An arginine flanked by a tyrosine sits on a loop of the target, an MmcQ-like protein from Bacteroidota, offering an antibody Fv a positive charge beside an aromatic ring.

Target: MDITELQILCTSFPGVTEDIKWGDDLCFHIGNKMFCVIALNTVPVTASFKVTAEEFSELIHRKGIKPAPYVARYKWVLVEDIALLSSKEWQHYIQQSYHLVKDKLPAKVKKELQ

Starting Fv: VH: QVQLQESGPGLVKPSETLSLTCTVSGFSLSDQEVHWVRQAPGKGLEWLGVISYDGETFYNTPFTSRLTISVDTSKNQFSLKLSSVTAADTAVYYCAREENYYFQHWGQGTLVTVSS VL: EIVLTQSPDFQSVTPKEKVTITCRASQSIFGALHWYQQKPDQSPKLLIKHASTLVSGIPSRFSGSGSGTDFTLTINSLEAEDAATYYCQQLLDVPFTFGQGTKLEIK

Folding the sequences together gives this model.
């Protein structure tokens, strides 16, 4: 998985927008809420996303995965090198993060995304 | 312009429930989270808790059994209830808006005295 | 829980002097440390965000430095109006915590 492939994956879901924040962070949104952040200014490139509470407690003990700074309370993890996860793992976690964030949007916002 | 204003009774009897409201303007509680912070007379700042945009609450450890934080986004109101109060709960109570993981906007604070 | 320990608790200072206040975190908080000034009967006022970024409108005599566990607030030429209590704060992880405060008084 490289930056371009991950960007394509993140934008493959309905209603996704992207922008650059904090200088060099590529941020992907659904309903104005982030579900994935790719930090372009790090070597190696890192990415952060939301997981379930059960996955959070498991994943943060894997080598190269830690609680995401500032957003750990929302069960976000940071993968310290995007090459550490397989394409199948990325597809699962990004799709899941998208739905976890989308499902918590206000009902009015979710209706407008359909 | 961003404004936060705390309101509630200045005096609460021991064992009763302290209830406070923070009324906000200039932003939406659906976009920005507001926290409760207090300061006992002559003491430091103590974070109490927050309700996140997805409805999950986070409370400081000593308060988990006594504290309830709620939000009414249609009224731009953010509320605190602290049950079973004692003299140790006497403090100035602030609401503070989280902005990129710091508190730039604060209410003026409201003193609550717990006394018989 | 991330404990923030400030030093000193209290300092009596002379105008024009350089003042240094430290904040030590019990574990790494990266750059997620903020500094507040509080004067009597007033709400806290944000001075420094993200360890070293001066907030708009704050005098340039204030500066912040550090990362990881060790952080410093510096006032390079103290003025009488800087007499206040100073707090460091982390909002990295719950429970969010403040340092115990550093009170500066003018001699």
């Amino acid at each position: 998985m490289d930056i371009t492939e991950l960007q394509i994956l993140c934008t493959s879901f309905p209603g996704v927008t992207e922008d650059i924040k904090w200088g060099d962070d590529l941020c992907f949104h659904i309903g104005n809420k982030m579900f994935c952040v790719i930090a372009l200014n790090t070597v190696p490139v890192t990415a952060s996303f939301k997981v379930t509470a059960e996955e959070f407690s498991e994943l943060i003990h894997r080598k190269g995965i830690k609680p995401a700074p500032y957003v750990a309370r929302y069960k976000w993890v940071l993968v310290e090198d995007i090459a550490l996860l397989s394409s199948k793992e990325w597809q699962h976690y990004i799709q899941q993060s998208y739905h976890l964030v989308k499902d918590k949007l206000p009902a009015k916002v979710k209706k407008e995304l359909q | 312009q961003v404004q936060l204003q705390e309101s509630g009774p200045g005096l609460v009897k021991p064992s009763e429930t302290l209830s406070l409201t923070c009324t906000v303007s200039g932003f939406s509680l659906s976009d920005q989270e507001v926290h409760w912070v207090r300061q006992a007379p002559g003491k430091g700042l103590e974070w109490l808790g927050v309700i996140s945009y997805d409805g999950e609450t986070f409370y400081n450890t000593p308060f988990t059994s006594r504290l309830t934080i709620s939000v009414d986004t249609s009224k731009n109101q953010f509320s605190l209830k602290l049950s079973s109060v004692t003299a140790a709960d006497t403090a100035v109570y602030y609401c503070a808006r989280e902005e990129n993981y710091y508190f730039q906007h604060w209410g003026q604070g409201t003193l609550v005295t717990v006394s018989s | 829980e991330i404990v923030l320990t400030q030093s000193p608790d209290f300092q009596s200072v002379t105008p024009k002097e350089k003042v240094t206040i430290t904040c030590r975190a019990s574990q790494s908080i990266f750059g997620a440390l903020h500094w507040y000034q509080q004067k009597p009967d007033q709400s806290p006022k944000l001075l420094i965000k993200h360890a070293s970024t001066l907030v708009s409108g704050i005098p340039s005599r204030f500066s912040g430095s550090g990362s990881g566990t060790d952080f410093t607030l510096t006032i390079n030429s103290l003025e009488a109006e800087d007499a206040a209590t100073y707090y460091c704060q982390q909002l990295l992880d719950v429970p969010f915590t403040f340092g115990q405060g550093t009170k500066l008084e003018i001699k």

All structures and outcomes here are computed predictions, and real binding may differ. Numbering runs sequentially along each chain. Binder residues are marked VH or VL, and unmarked residues belong to the target.

## Trial 1

Q: VH Tyr101 lies against Tyr70 and Val71, VL Leu91 grazes Tyr70 and Arg73, and VL Leu92 covers Pro69 and Tyr70. What follows from VH p.Tyr101Ala, VL p.Leu91His and VL p.Leu92Val?

A: Predicted affinity falls, so the starting Fv remains the current lead. No reliable pose emerges, but the two shortened side chains may cover Tyr70 less well.

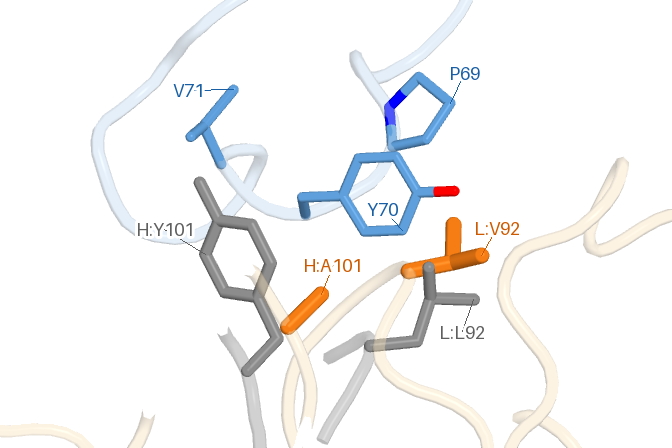
VL p.Leu92Val and VH p.Tyr101Ala, old side chains gray and new orange, with target Pro69, Tyr70 and Val71 in blue. Each close-up shows one of several predicted models, with close polar atoms joined by dashes; the text counts only contacts that most of the models share.

## Trial 2

Q: VH Ser52 meets Tyr74, VL Phe30 meets Pro69, and VL Phe96 meets Arg73. How do the larger side chains of VH p.Ser52Tyr, VL p.Phe30Tyr and VL p.Phe96Trp fare?

A: The design ranks lower. Crowding is plausible, though its placement is too uncertain to tell.

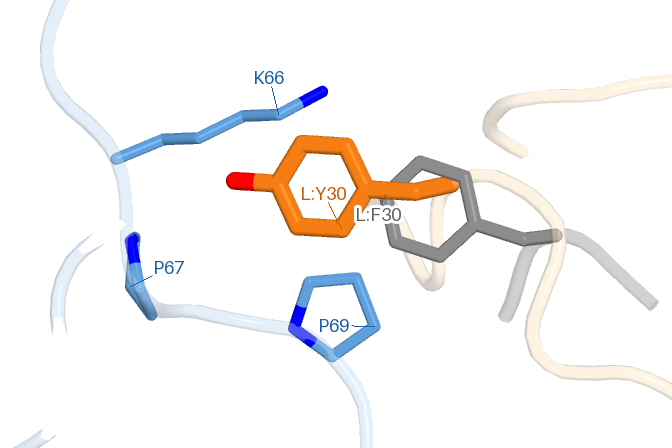
VL p.Phe30Tyr beside target Lys66, Pro67 and Pro69.

## Trial 3

Q: VH Tyr101 and VL Leu92 both rest on Tyr70, which VL Gly31 only brushes. What do VH p.Tyr101His, VL p.Gly31Lys and VL p.Leu92Met do?

A: This design is predicted to bind far better and becomes the current lead. VH His101 keeps the Tyr70 contact, VL Lys31 and VL Met92 add backbone hydrogen bonds with Tyr70, and the methionine spans Pro67 and Pro69.

The pose shifts, bringing VH Phe58 onto Tyr74 and VL Phe30 onto Lys66 and Leu78, while VH Asp54 loses its salt bridge to Lys50. A closer fit around the loop probably explains the gain, though no single mutation can be credited.

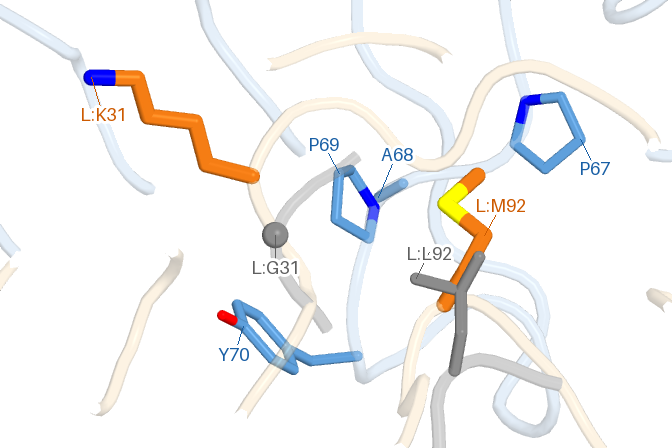
VL p.Leu92Met and VL p.Gly31Lys along target Pro67 to Tyr70.

## Trial 4

Q: VH Glu33 forms a salt bridge with Arg73 and a hydrogen bond with Tyr74, VH Ser52 touches Tyr74, and VH Asn100 skims Trp22. What about VH p.Glu33Asp, VH p.Ser52Ala and VH p.Asn100Tyr?

A: Predicted affinity falls sharply. Yet the aspartate keeps both bonds, the alanine still meets Tyr74, and the tyrosine grazes Lys21 and Trp22. These contacts do not explain the drop.

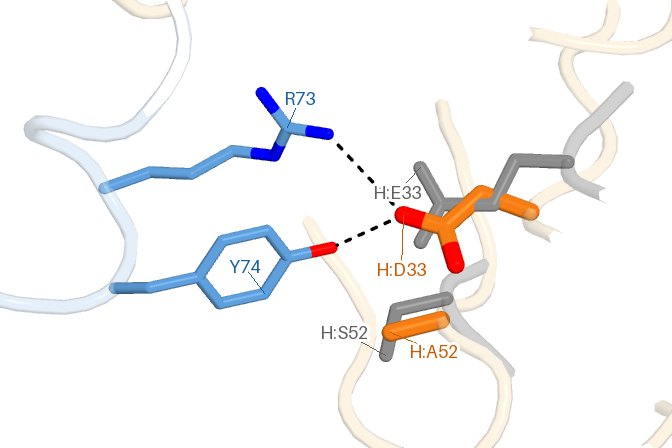
VH p.Glu33Asp and VH p.Ser52Ala with target Arg73 and Tyr74.

## Trial 5

Q: VH Phe58 lies on Arg73 and Tyr74, VH His101 on Tyr70, and VL Phe96 on Arg73. Where do VH p.Phe58Tyr, VH p.His101Val and VL p.Phe96Asp leave the design?

A: It ranks far lower, without a dependable pose. Aspartate could pair with arginine, but perhaps cannot replace a ring's broad packing surface.

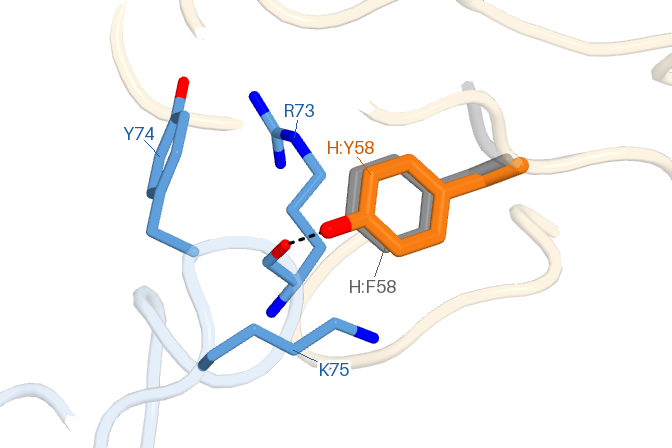
VH p.Phe58Tyr near target Arg73, Tyr74 and Lys75, with the old binder overlaid on the new pose.

## Trial 6

Q: VH Tyr53 rests on Lys33, while VH His101 and VL His50 contact Tyr70, the latter with a hydrogen bond. What is expected of VH p.Tyr53Gln, VH p.His101Leu and VL p.His50Tyr?

A: Together they are predicted to be strongly deleterious. The new contacts are uncertain, but replacing both histidines may spoil the fit around Tyr70.

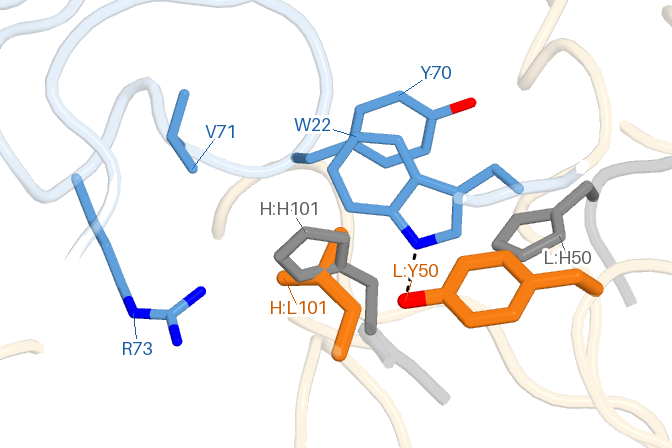
VH p.His101Leu and VL p.His50Tyr among target Trp22, Tyr70, Val71 and Arg73.

## Trial 7

Q: Arg73 pairs with VH Glu33 and VH Glu98 and leans on VH Phe58. What happens with VH p.Glu33Val, VH p.Phe58Asp and VH p.Glu98Tyr?

A: The Fv is predicted to bind far worse and cannot be placed reliably. Both salt-bridge partners are gone, and the new aspartate apparently cannot compensate.

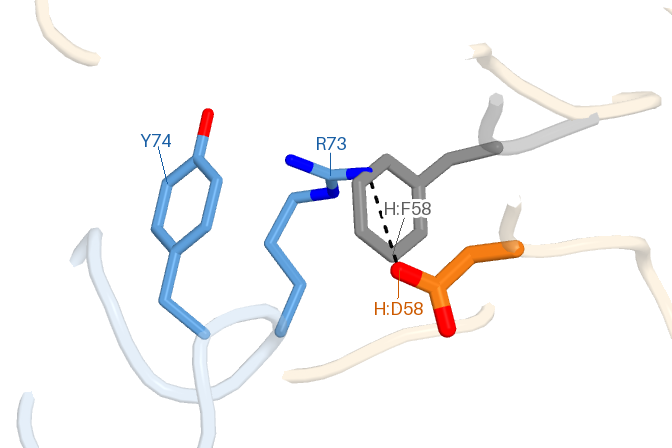
VH p.Phe58Asp beside target Arg73 and Tyr74.

## Trial 8

Q: VH Ser52 touches Tyr74, while VH Thr57 and VH Tyr102 make no lasting contact. How do VH p.Ser52Ala, VH p.Thr57Ser and VH p.Tyr102Leu compare?

A: They are predicted to be neutral and are not kept. Alanine preserves the Tyr74 contact and the other two stay off the target, which likely explains the tolerance, although VL His34 leaves Tyr70.

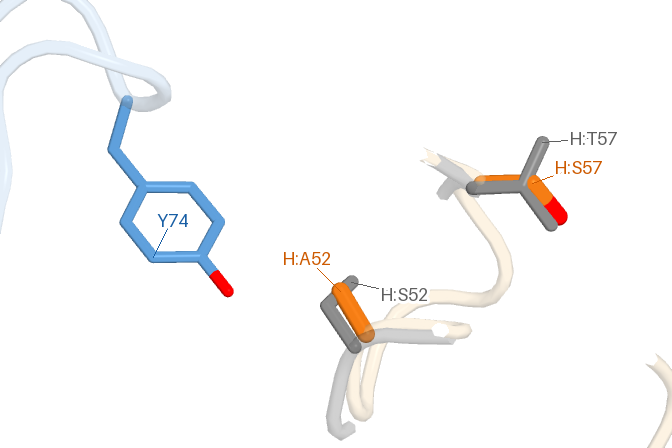
VH p.Ser52Ala and VH p.Thr57Ser with target Tyr74.

## Trial 9

Q: VH Glu56 has no stable partner, VL His34 meets Tyr70, and VL Phe96 meets Arg73. What comes of VH p.Glu56Tyr, VL p.His34Ile and VL p.Phe96Tyr?

A: The design ranks about level, and the current lead stays. VL Tyr96 hydrogen-bonds to Arg73 and the Tyr70 backbone, VH Tyr56 brushes Lys104, and VL Ile34 loses contact. VL Lys31 and VL Met92 give up their bonds to Tyr70, so gains and losses may cancel.

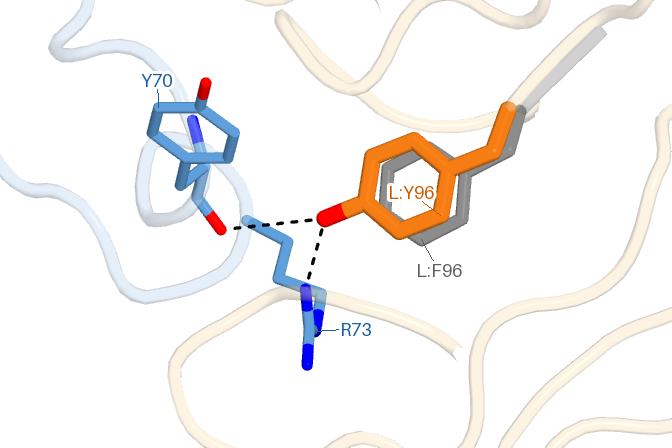
VL p.Phe96Tyr with target Tyr70 and Arg73.

## Trial 10

Q: VH Asp54 forms a salt bridge with Lys104, VL Ala32 sits against Tyr70, and VL Phe96 against Arg73. What do VH p.Asp54Lys, VL p.Ala32Val and VL p.Phe96Met bring?

A: Predicted affinity falls steeply, and the pose is unresolved. Repulsion from Lys104 and crowding at Tyr70 are both possible causes.

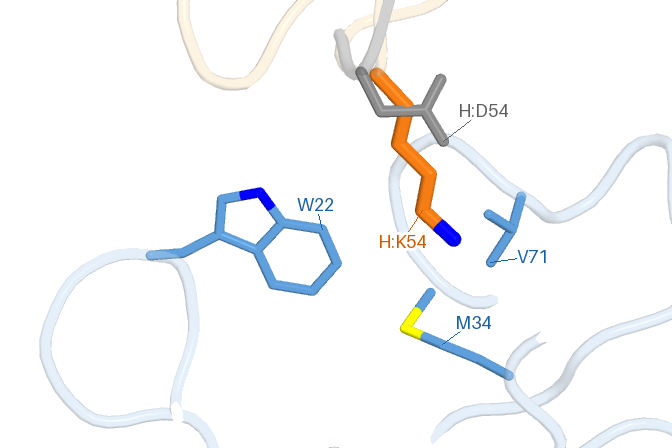
VH p.Asp54Lys with target Trp22, Met34 and Val71, the old binder overlaid on the new pose.

## Trial 11

Q: VH Tyr53 lies on Lys33, while VH Ser30 and VH Tyr102 lack steady contacts. What is the effect of VH p.Ser30Glu, VH p.Tyr53Trp and VH p.Tyr102Glu?

A: Predicted affinity rises, and all three join the current lead. VH Trp53 reaches Lys33, Lys104 and Leu105, VH Glu30 makes a backbone hydrogen bond with Lys33, and VH Glu102 grazes Trp22.

Elsewhere, VH Asp31 gains a salt bridge to Lys33, VH Ser52 a hydrogen bond to Tyr74, and VH Asn100 a backbone hydrogen bond to Trp22, while VL His34 leaves Tyr70. A broader ring and added negative charge plausibly suit this lysine-rich surface, though their shares cannot be separated.

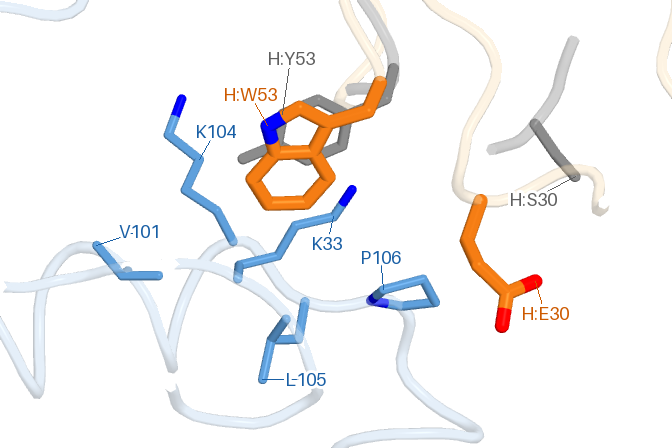
VH p.Tyr53Trp and VH p.Ser30Glu near target Lys33, Lys104 and Leu105.

## Trial 12

Q: VH Phe58 covers Arg73 and Tyr74, VH Asn100 bonds to Trp22, and VL Ala32 abuts Tyr70. How does the design respond to VH p.Phe58Glu, VH p.Asn100Phe and VL p.Ala32Tyr?

A: It ranks far lower. With no trustworthy pose, we can only suspect lost packing at Arg73 and too little room for the new rings.

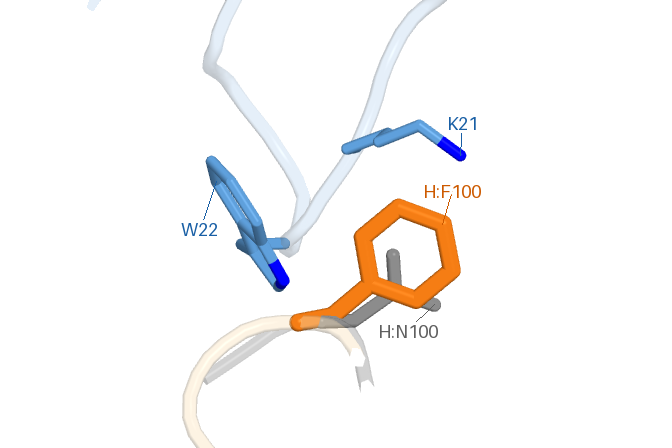
VH p.Asn100Phe beside target Lys21 and Trp22.

## Trial 13

Q: VH Glu33 bonds to Arg73 and Tyr74, VH Glu56 skims Tyr74, and VL Asp93 touches Ala72. What follows VH p.Glu33Ala, VH p.Glu56Tyr and VL p.Asp93Gly?

A: The combination is predicted to be strongly deleterious. VH Tyr56 settles against Arg73 and Tyr74, but VH Ala33 hardly reaches them, VL Gly93 loses contact, and VH Ser52 loses its hydrogen bond. Added packing seems unable to replace the polar bonds.

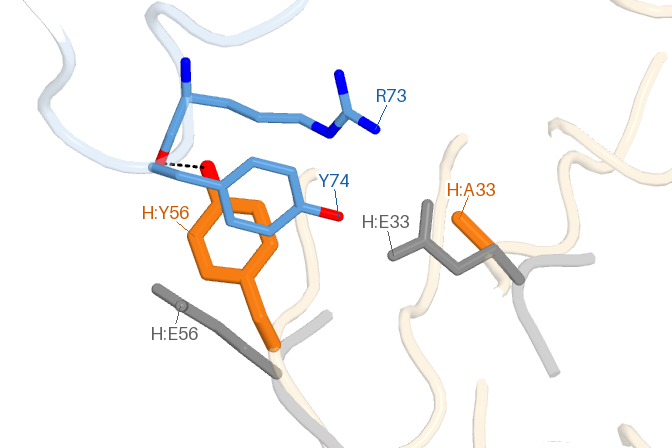
VH p.Glu33Ala and VH p.Glu56Tyr with target Arg73 and Tyr74.

## Trial 14

Q: VH Glu33 and VL Phe96 engage Arg73, while VL His50 contacts Trp22 and Tyr70. What about VH p.Glu33Arg, VL p.His50Trp and VL p.Phe96Tyr?

A: This Fv is predicted to bind far worse, and its placement is unclear. Since VL Tyr96 appears in a neutral trial, likelier causes are repulsion between arginines or the tryptophan's bulk.

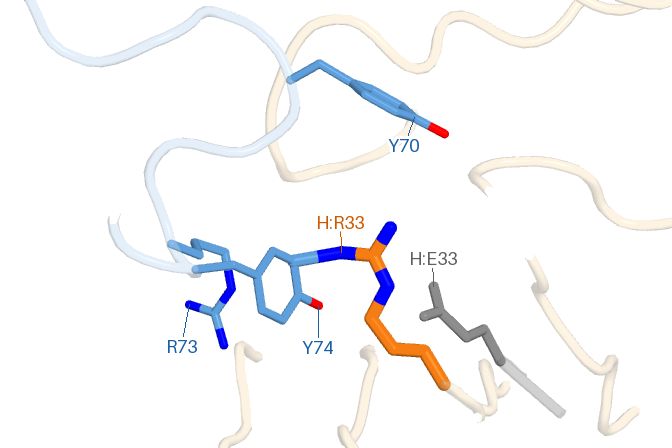
VH p.Glu33Arg near target Tyr70, Arg73 and Tyr74.

## Trial 15

Q: VH Phe58 rests on Arg73 and Tyr74, VH His101 on Trp22 and Tyr70, and VL Asp93 on Ala72. How do VH p.Phe58Leu, VH p.His101Val and VL p.Asp93Lys fare?

A: They rank far below the current lead. Valine keeps both contacts, but leucine misses Tyr74 and lysine leaves Ala72. VH Asp31 loses its salt bridge and VL Met92 its backbone bond. These losses probably outweigh gains such as a salt bridge from VH Glu56 to Lys104.

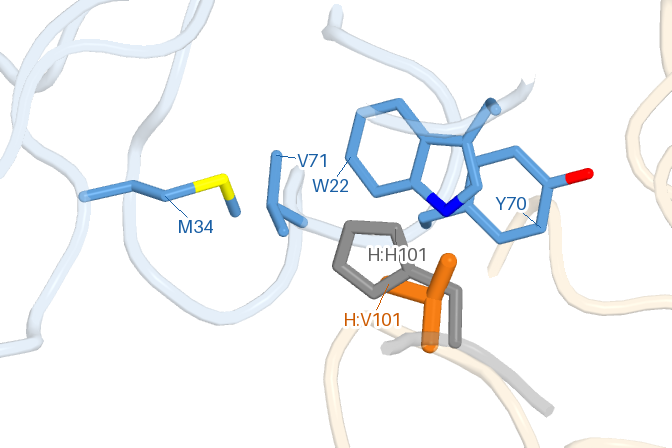
VH p.His101Val among target Trp22, Met34, Tyr70 and Val71.

## What the predictions favor

The best design combines the mutations of trials 3 and 11 and is predicted to bind far better than the start.

Final Fv: VH: QVQLQESGPGLVKPSETLSLTCTVSGFSLEDQEVHWVRQAPGKGLEWLGVISWDGETFYNTPFTSRLTISVDTSKNQFSLKLSSVTAADTAVYYCAREENHEFQHWGQGTLVTVSS VL: EIVLTQSPDFQSVTPKEKVTITCRASQSIFKALHWYQQKPDQSPKLLIKHASTLVSGIPSRFSGSGSGTDFTLTINSLEAEDAATYYCQQLMDVPFTFGQGTKLEIK

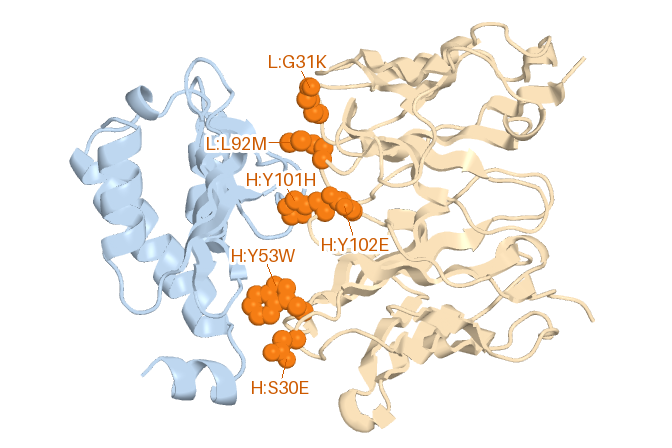
The final complex, target pale blue and binder pale orange, with side chains changed from the start as orange spheres.

Because mutations come in groups, preferences at single positions are inferences. Around Arg73 and Tyr74, the predictions favor the acids VH Glu33 and VH Glu98, with aromatic packing from VH Phe58 and VL Phe96. Around Tyr70, they favor VH His101, VL His50, a small VL Ala32, and backbone hydrogen bonds involving VL Lys31 and VL Met92. Facing Lys33 and Lys104, they favor the broad ring of VH Trp53 among acids at VH 30, 31 and 54.

They disfavor combinations that replace VH Glu33 or VH Phe58, put an aliphatic residue at VH 101, enlarge VL Ala32 or VL His50, or turn a salt-bridging acid into a positive charge.